The target was a DUF2283 domain-containing protein from Mycobacterium.

Target sequence: MITLSVDTSVGAAYIQLTDKPVAETVEETPDIQVDFDAAGVVVGIEVLNLAADLPVESLSEKYRFANINDVLALSQVKPAIHASIYSAGPGRGFMQTIQTPIAV

Starting minibinder sequence: DERTRDLVKSLLRMIRRRQGRPGGSDERIWKIVRRFAEEHDPELLEAIESLGPDTNAEELERIVEAFLARVEAELQ

Structure prediction before any mutation:
Amino acid sequence: MITLSVDTSVGAAYIQLTDKPVAETVEETPDIQVDFDAAGVVVGIEVLNLAADLPVESLSEKYRFANINDVLALSQVKPAIHASIYSAGPGRGFMQTIQTPIAV
Amino acid sequence: DERTRDLVKSLLRMIRRRQGRPGGSDERIWKIVRRFAEEHDPELLEAIESLGPDTNAEELERIVEAFLARVEAELQ
Repeated sequence: MITLSVDTSVGAAYIQLTDKPVAETVEETPDIQVDFDAAGVVVGIEVLNLAADLPVESLSEKYRFANINDVLALSQVKPAIHASIYSAGPGRGFMQTIQTPIAV
Repeated sequence: DERTRDLVKSLLRMIRRRQGRPGGSDERIWKIVRRFAEEHDPELLEAIESLGPDTNAEELERIVEAFLARVEAELQ
């Protein structure tokens, strides 16, 4: 299950694509860290600035994802972060799970 | 102060998520913790700045946990 955790008080969010352990991390930008499993497949992405752009097309071209549903879920991250900020109000953190609607 | 406790717990959750991740950058985590300390507690800020941006998530956790313990003690 793909989940998004947003903490508005800290200004960070994590999208988890798989349950596999993180074996390696790469800093894509100062605001974005990409986590990989032992096979080099993306397992999650840490966003360390909620205002940062998430370059979904660039990431999908540059890194390996297990399937298309993972890439599609990335496009929902910014809207979901915005929704979390609106729901929580300023300075409040909470976890919100994203379930992708793509069933293939 | 109750709000401060909740903010510190959220900060710890982020720090703990980044522990043990080879190749990750702890400098950005340090900057986030430093900004929090600057806004909330001069003593915490001094401790965080003494670590420097070269630190790691484990050292940051230890300092922030100690701060949480102080905040929780003050609520009692």

All structures and binding outcomes described here were predicted by computation, and none was measured.

Round 1 made four substitutions in the binder, Leu7 to Ala, Met14 to Leu, Arg28 to Lys and Phe36 to Val, and predicted binding was improved. Val36 packed against the target's Val10, whereas Phe36 had made no steady contact, and the binder's Ser10 gained contacts with the target's Asp7, Ser9 and Val10. Lys28 kept the salt bridge to the target's Asp31 and the packing on its Leu48, but lost a hydrogen bond to that leucine's backbone. Ala7 and Leu14 only grazed the target. Smaller side chains may have let the helices settle around the target's Val10, though no single substitution could be credited. This variant became the parent sequence.

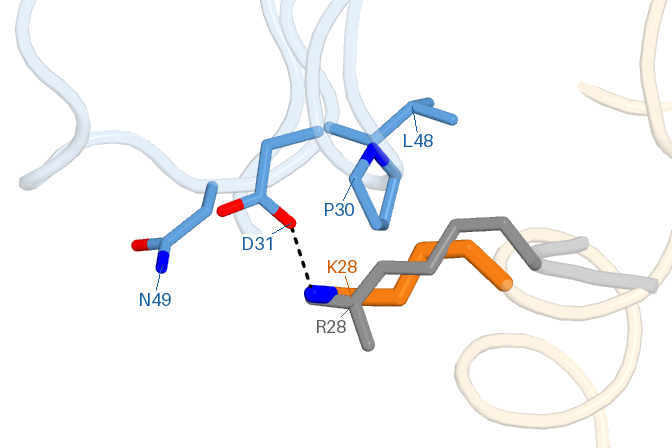
Arg28 to Lys near the target's Pro30, Asp31, Leu48 and Asn49, with the old side chain in gray, the new one in orange and target residues in blue. Only one of the repeated predictions is pictured each time, with dashes for its possible hydrogen bonds; the text counts only contacts that most of the models share.

Round 2 combined Ala7 to Gln with Gly23 to Ala, and the variant ranked lower. Gln7 lost alanine's light contact with the target's Ser9 and Val10. Ala23 packed on the target's Thr25, but the binder's neighboring Pro22 and Gly24 lost their backbone hydrogen bonds to that residue. Glycine can adopt backbone angles that other residues resist, so replacing it may have distorted the loop. Neither substitution was kept.

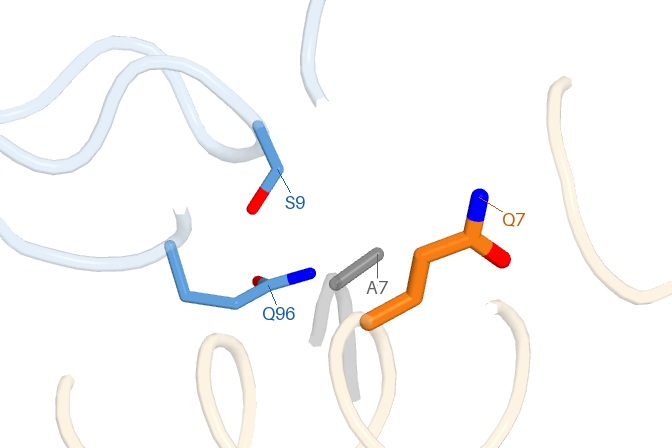
Ala7 to Gln, shown with the target's Ser9 and Gln96.

In round 3, Ala47 to Glu left predicted binding essentially unchanged. This position in the third helix made no steady target contact with either side chain, so the new charge had no evident partner there. The binder's Arg18 regained contacts with the target's Gln33, Asp35 and Glu46 that had disappeared in round 1, without apparent benefit. The parent sequence was retained.

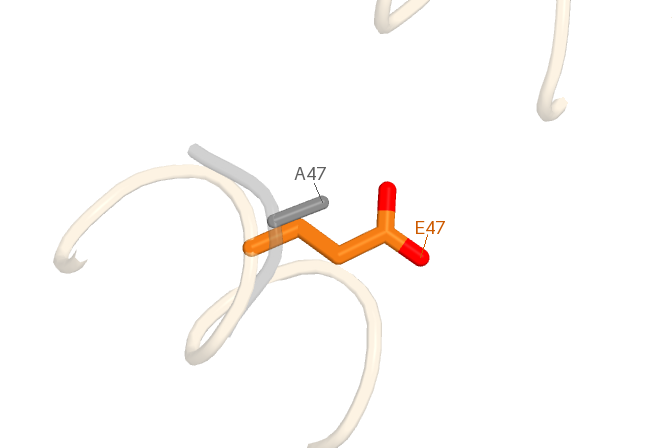
Ala47 to Glu, with no target residue close enough to be drawn.

Round 4 introduced Arg13 to Asn, Arg21 to Ala, Ile29 to Val and Asp41 to Asn, which together were predicted to impair binding. Asn13 lost the salt bridge to the target's Asp7, and the shorter Val29 no longer packed on its Leu48. Ala21 gave up salt bridges to the target's Asp35 and Glu46, along with packing on its Val22. Position 41 made no steady contact before or after. With several losses at once, this round alone could not show which mattered, and the set was discarded.

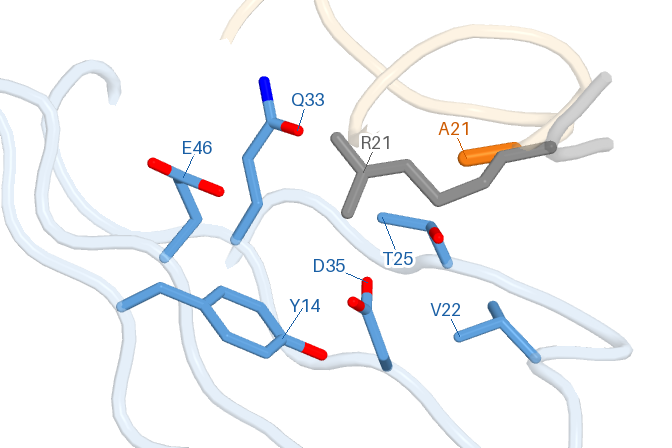
Arg21 to Ala amid the target's Tyr14, Val22, Thr25, Gln33, Asp35 and Glu46.

Round 5 tested Arg21 to Ala by itself, and the design ranked about the same as the parent sequence. Ala21 only brushed the target, but the binder's Arg18 formed salt bridges to the target's Asp35 and Glu46, perhaps standing in for the missing arginine. This suggested that the decline in round 4 involved the other substitutions, most plausibly those at positions 13 and 29. Alanine was not carried forward.

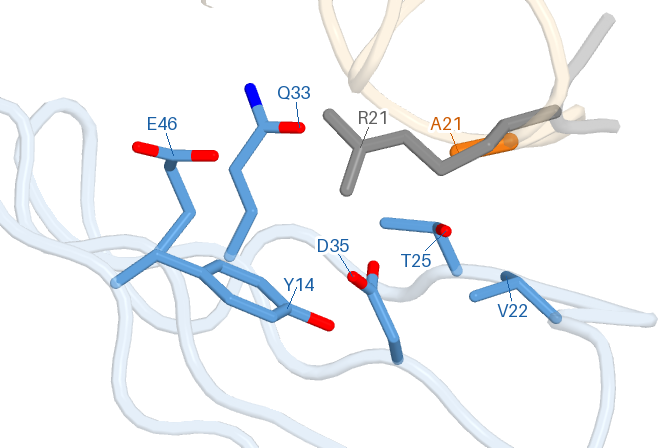
Arg21 to Ala as a single substitution, with the target's Tyr14, Val22, Thr25, Gln33, Asp35 and Glu46.

Round 6 paired Ala7 to Gly with Ser10 to Thr and gave a much poorer predicted binder. Thr10 still packed on the target's Asp7 and Val10 but lacked serine's hydrogen bond to its Ser9, while Gly7 made only glancing contacts. Both glycine and the branched threonine tend to suit helices less well than the residues they replaced, which may have added to the cost. Both were dropped.

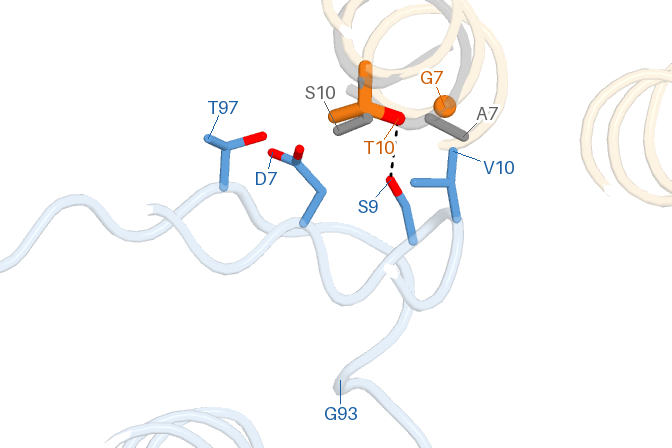
Ser10 to Thr and Ala7 to Gly beside the target's Asp7, Ser9, Val10, Gly93 and Thr97.

The round 7 substitutions, Asp1 to Ser and Val8 to Leu, were expected to enhance affinity. Neither position made steady contact with the target before or after, and the shifts elsewhere resembled those in round 3, so the contacts did not explain the gain. Leucine favors helices more than valine does and might have steadied the first helix. The pair entered the parent sequence.

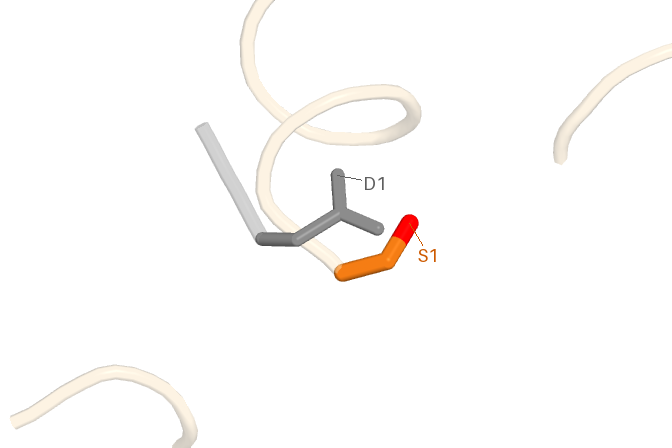
Asp1 to Ser, with no target residue near enough to appear.

Round 8 changed Arg17 to Tyr, and predicted binding was sharply reduced. Arg17 had packed on the target's Tyr14 and formed a salt bridge with its Glu46, a double role suited to a long, flexible side chain with a charged tip. Tyrosine offered a rigid ring and no positive charge, and the variant could not be placed reliably on the target. Arginine stayed.

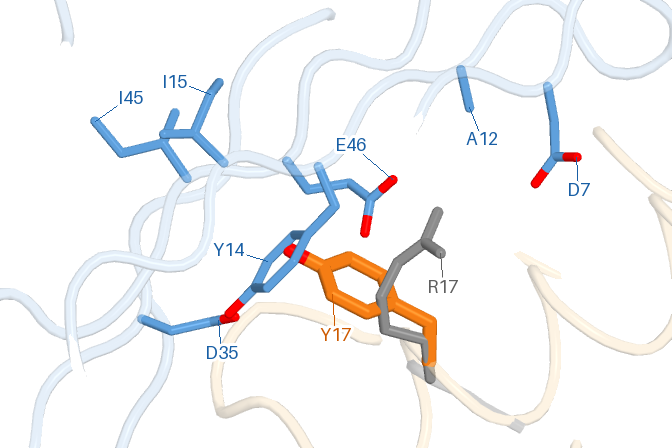
Arg17 to Tyr, with the variant laid onto the earlier design's pose near the target's Asp7, Tyr14, Asp35 and Glu46.

In round 9, Arg21 to Glu and Lys28 to Phe ranked far lower. Arg21 had paired with the target's Asp35, while Lys28 had packed on its Leu48 and donated a hydrogen bond to the backbone of its Pro30. No dependable binding arrangement emerged for the variant. Glutamate could have been repelled by the target's Asp35, and phenylalanine's ring could not donate that hydrogen bond, but their effects were not separated. The parent sequence stood.

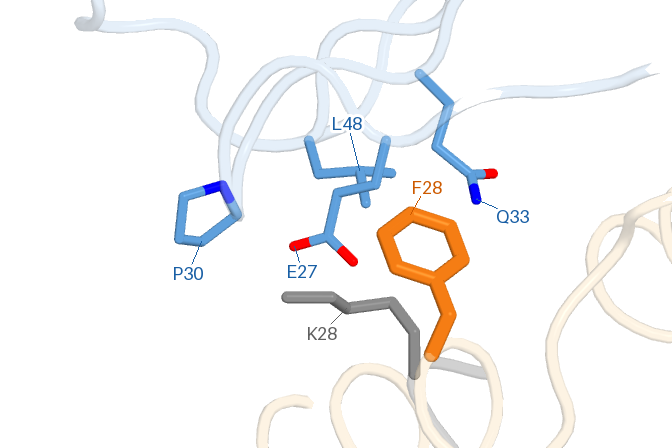
Lys28 to Phe, shown with the target's Glu27, Pro30, Gln33 and Leu48.

Round 10 changed Arg21 to Lys and was predicted to improve binding greatly. Lysine made the same contacts as arginine, packing on the target's Val22 and forming a salt bridge with its Asp35. The differences lay elsewhere: the binder's Gly24 and Ser25 gained backbone hydrogen bonds with the target's Thr25 and Gln33, respectively, and its Lys28 regained the salt bridge to the target's Asp31. Since alanine had been neutral, arginine seemed to offer little net benefit here; the slimmer lysine may have supplied the charge while letting the loop seat better. Lys21 joined the parent sequence.

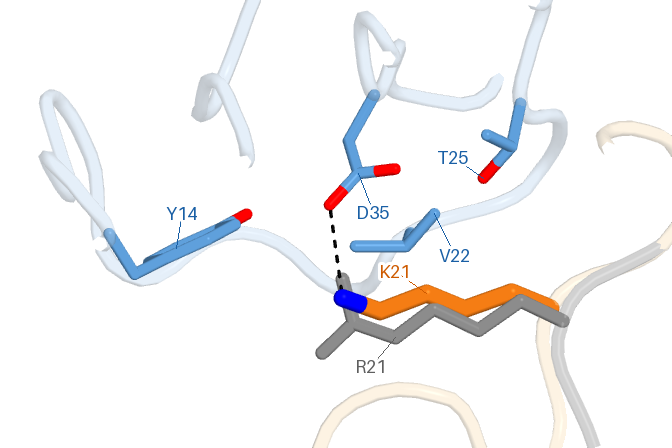
Arg21 to Lys among the target's Tyr14, Val22, Thr25 and Asp35.

Round 11 brought together Arg17 to Ile, Lys21 to Met, Gly24 to Leu and Lys28 to Arg, and predicted binding fell steeply. The modelled placement was too uncertain for new contacts to be read. The substitutions removed the charges that had paired with the target's Glu46 and Asp35, and put a bulky side chain where glycine had bonded to the backbone of its Thr25. Any of these could have contributed, and none of the four was kept.

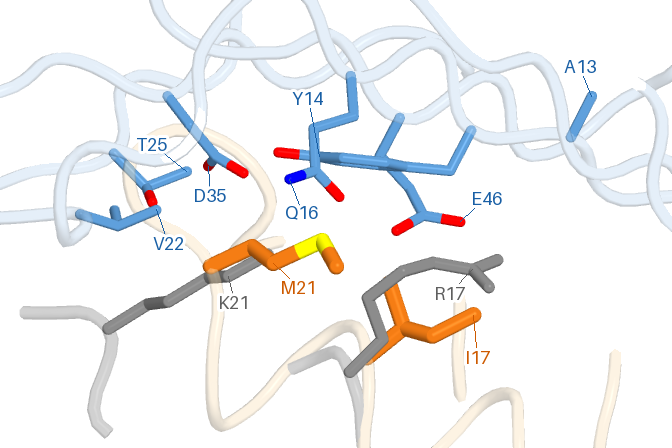
Lys21 to Met and Arg17 to Ile, with the variant laid onto the earlier design's pose near the target's Tyr14, Val22, Asp35 and Glu46.

Arg17 to Phe, in round 12, was expected to reduce affinity markedly. As with tyrosine, no reliable complex was obtained. A ring might in principle have packed on the target's Tyr14, but it could not replace the salt bridge to its Glu46. Both single substitutions thus pointed to a need for arginine's charge, its flexible shape or both, and Arg17 remained.

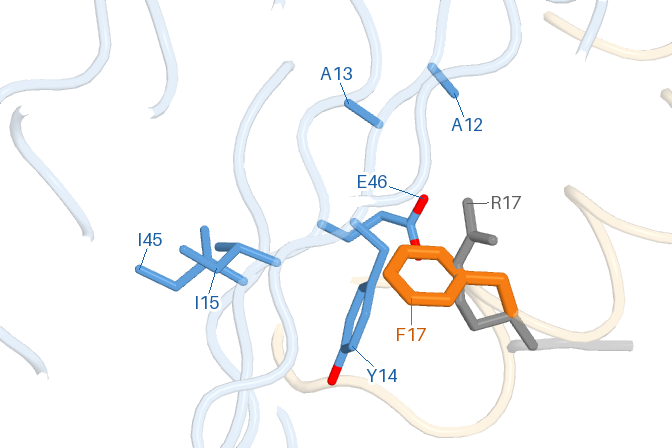
Arg17 to Phe, with the variant laid onto the earlier design's pose near the target's Ala12, Tyr14, Ile45 and Glu46.

Round 13 combined Lys21 to Tyr with Arg35 to Lys, yielding a far poorer predicted binder. Tyr21 still packed on the target's Val22 and Asp35 but formed no salt bridge, and the binder's Gly24 and Ser25 lost their backbone hydrogen bonds. Lys35 lost arginine's hydrogen bond to the backbone of the target's Val10, so conserving the charge did not conserve the contact. The variant was set aside.

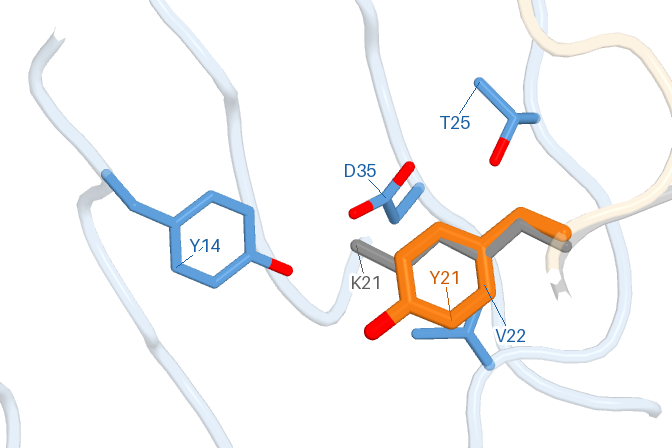
Lys21 to Tyr beside the target's Tyr14, Val22, Thr25 and Asp35.

With Leu11 to Val and Pro22 to Tyr, the round 14 design ranked much lower. Val11 still packed on the target's Val10. Tyr22 kept the backbone hydrogen bond to the target's Thr25 but lost proline's packing on its Ala23. Nearby, the binder's Lys21 lost its salt bridge, and Gly24 and Ser25 their backbone bonds. Proline's rigidity may have helped shape the loop, although a cost from Val11 could not be excluded. Neither substitution was adopted.

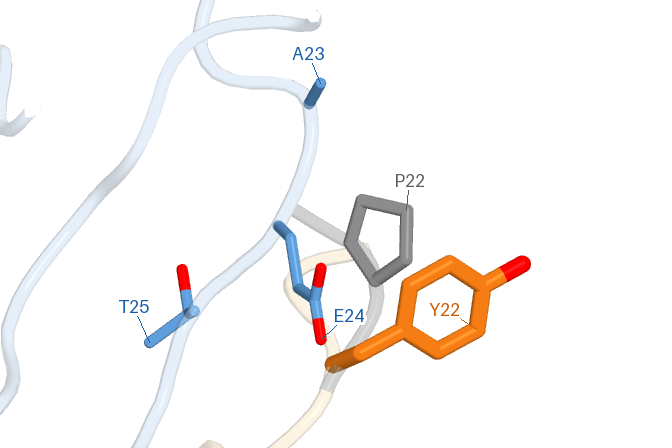
Pro22 to Tyr next to the target's Ala23, Glu24 and Thr25.

Round 15 changed only Gly23 to Leu, which was predicted to impair binding severely. Glycine had made just a slight contact with the target's Thr25, and leucine made no steady one. Yet the binder's Pro22 and Gly24 both lost their backbone hydrogen bonds to that threonine, just as in round 2. Gly23 was retained, and its value appeared to lie in the loop shape it allowed.

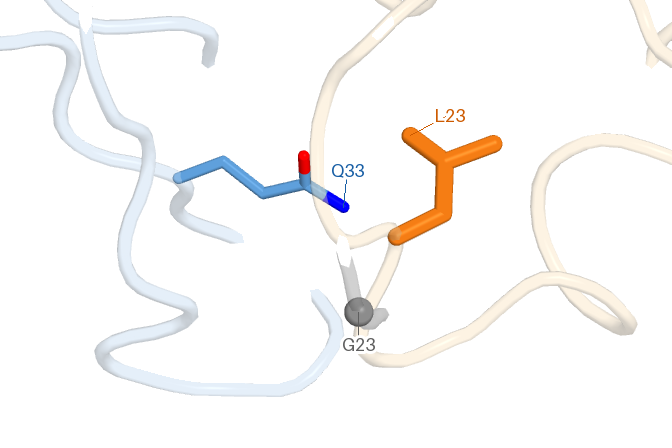
Gly23 to Leu near the target's Gln33, with the old binder laid onto the new pose.

Round 16 introduced Arg18 to Lys, Gly20 to Ser, Gly24 to Pro and Lys28 to Tyr, and predicted binding was greatly reduced. The binder shifted on the target. Lys18 gained bonds to the target's Gln33 and Glu46, and Tyr28 packed on its Glu27, Pro30 and Leu48, but the salt bridge to its Asp31 disappeared. Ser20 made no steady contact. Pro24, which has no backbone NH, lost glycine's hydrogen bond to the target's Thr25, and the binder's Pro22 lost its bond too. The new contacts apparently could not make up for the losses, and the parent sequence was kept.

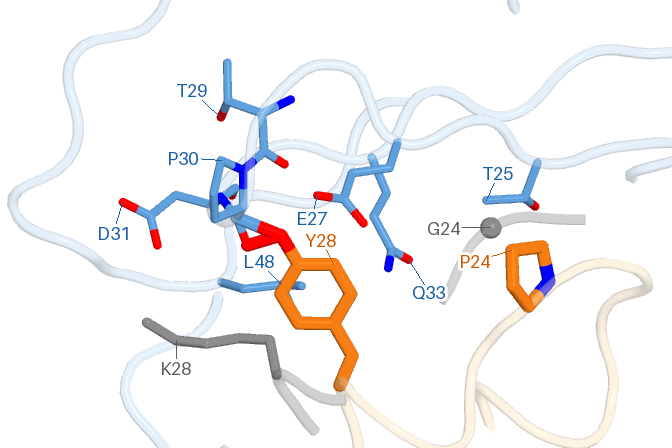
Lys28 to Tyr and Gly24 to Pro, with the target's Thr25, Glu27, Pro30, Asp31, Gln33 and Leu48.

In round 17, Lys21 to Trp ranked far below the parent sequence. Tryptophan packed on the target's Val22 but lost both the packing and the salt bridge with its Asp35. The binder's Arg18 paired with that aspartate instead, without restoring the ranking. A large ring seemed a poor replacement for a slender, charged side chain at this site, and lysine stayed.

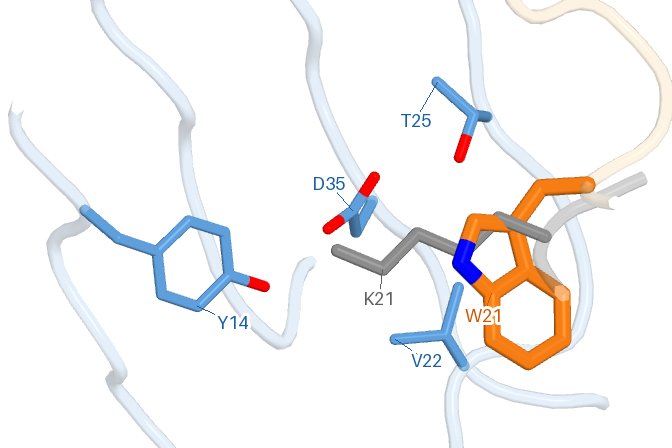
Lys21 to Trp among the target's Tyr14, Val22, Thr25 and Asp35.

The best design overall came from round 10. It carried Asp1 to Ser, Leu7 to Ala, Val8 to Leu, Met14 to Leu, Arg21 to Lys, Arg28 to Lys and Phe36 to Val, and it ranked far higher than the starting design, with a confidently predicted interface.

Final sequence: SERTRDALKSLLRLIRRRQGKPGGSDEKIWKIVRRVAEEHDPELLEAIESLGPDTNAEELERIVEAFLARVEAELQ

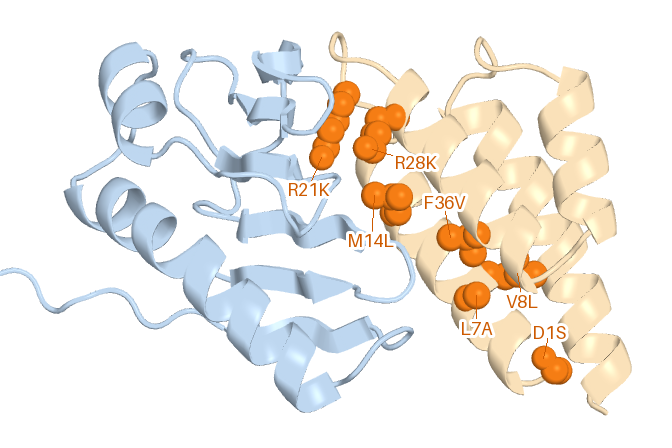
The final complex, with the target in pale blue, the binder in pale orange and side chains that differ from the start as orange spheres.

The predictions favored a binder that met this target's acidic residues with flexible, positively charged side chains. The clearest evidence was for Arg17, facing the target's Tyr14 and Glu46, and for Lys21, facing its Val22 and Asp35. The binder's Arg13 and Lys28 paired with the target's Asp7 and Asp31, though neither was tested alone. The binder's Arg18 mattered less predictably, since its contacts appeared in both higher- and lower-ranking variants.

The favored design also covered the target's Val10 and Leu48 with aliphatic side chains from binder positions 11, 14, 29, 32 and 36. Its Ser10 hydrogen bonded to the target's Asp7 and Ser9, and its Arg35 to the backbone of the target's Val10. In the binder's loop, Pro22, Gly23 and Gly24 supported backbone pairing with the target's Thr25. The predictions argued against aromatic rings at binder positions 17 and 21, against replacing Gly23, and against trading the loop's backbone hydrogen bonds for extra side-chain packing.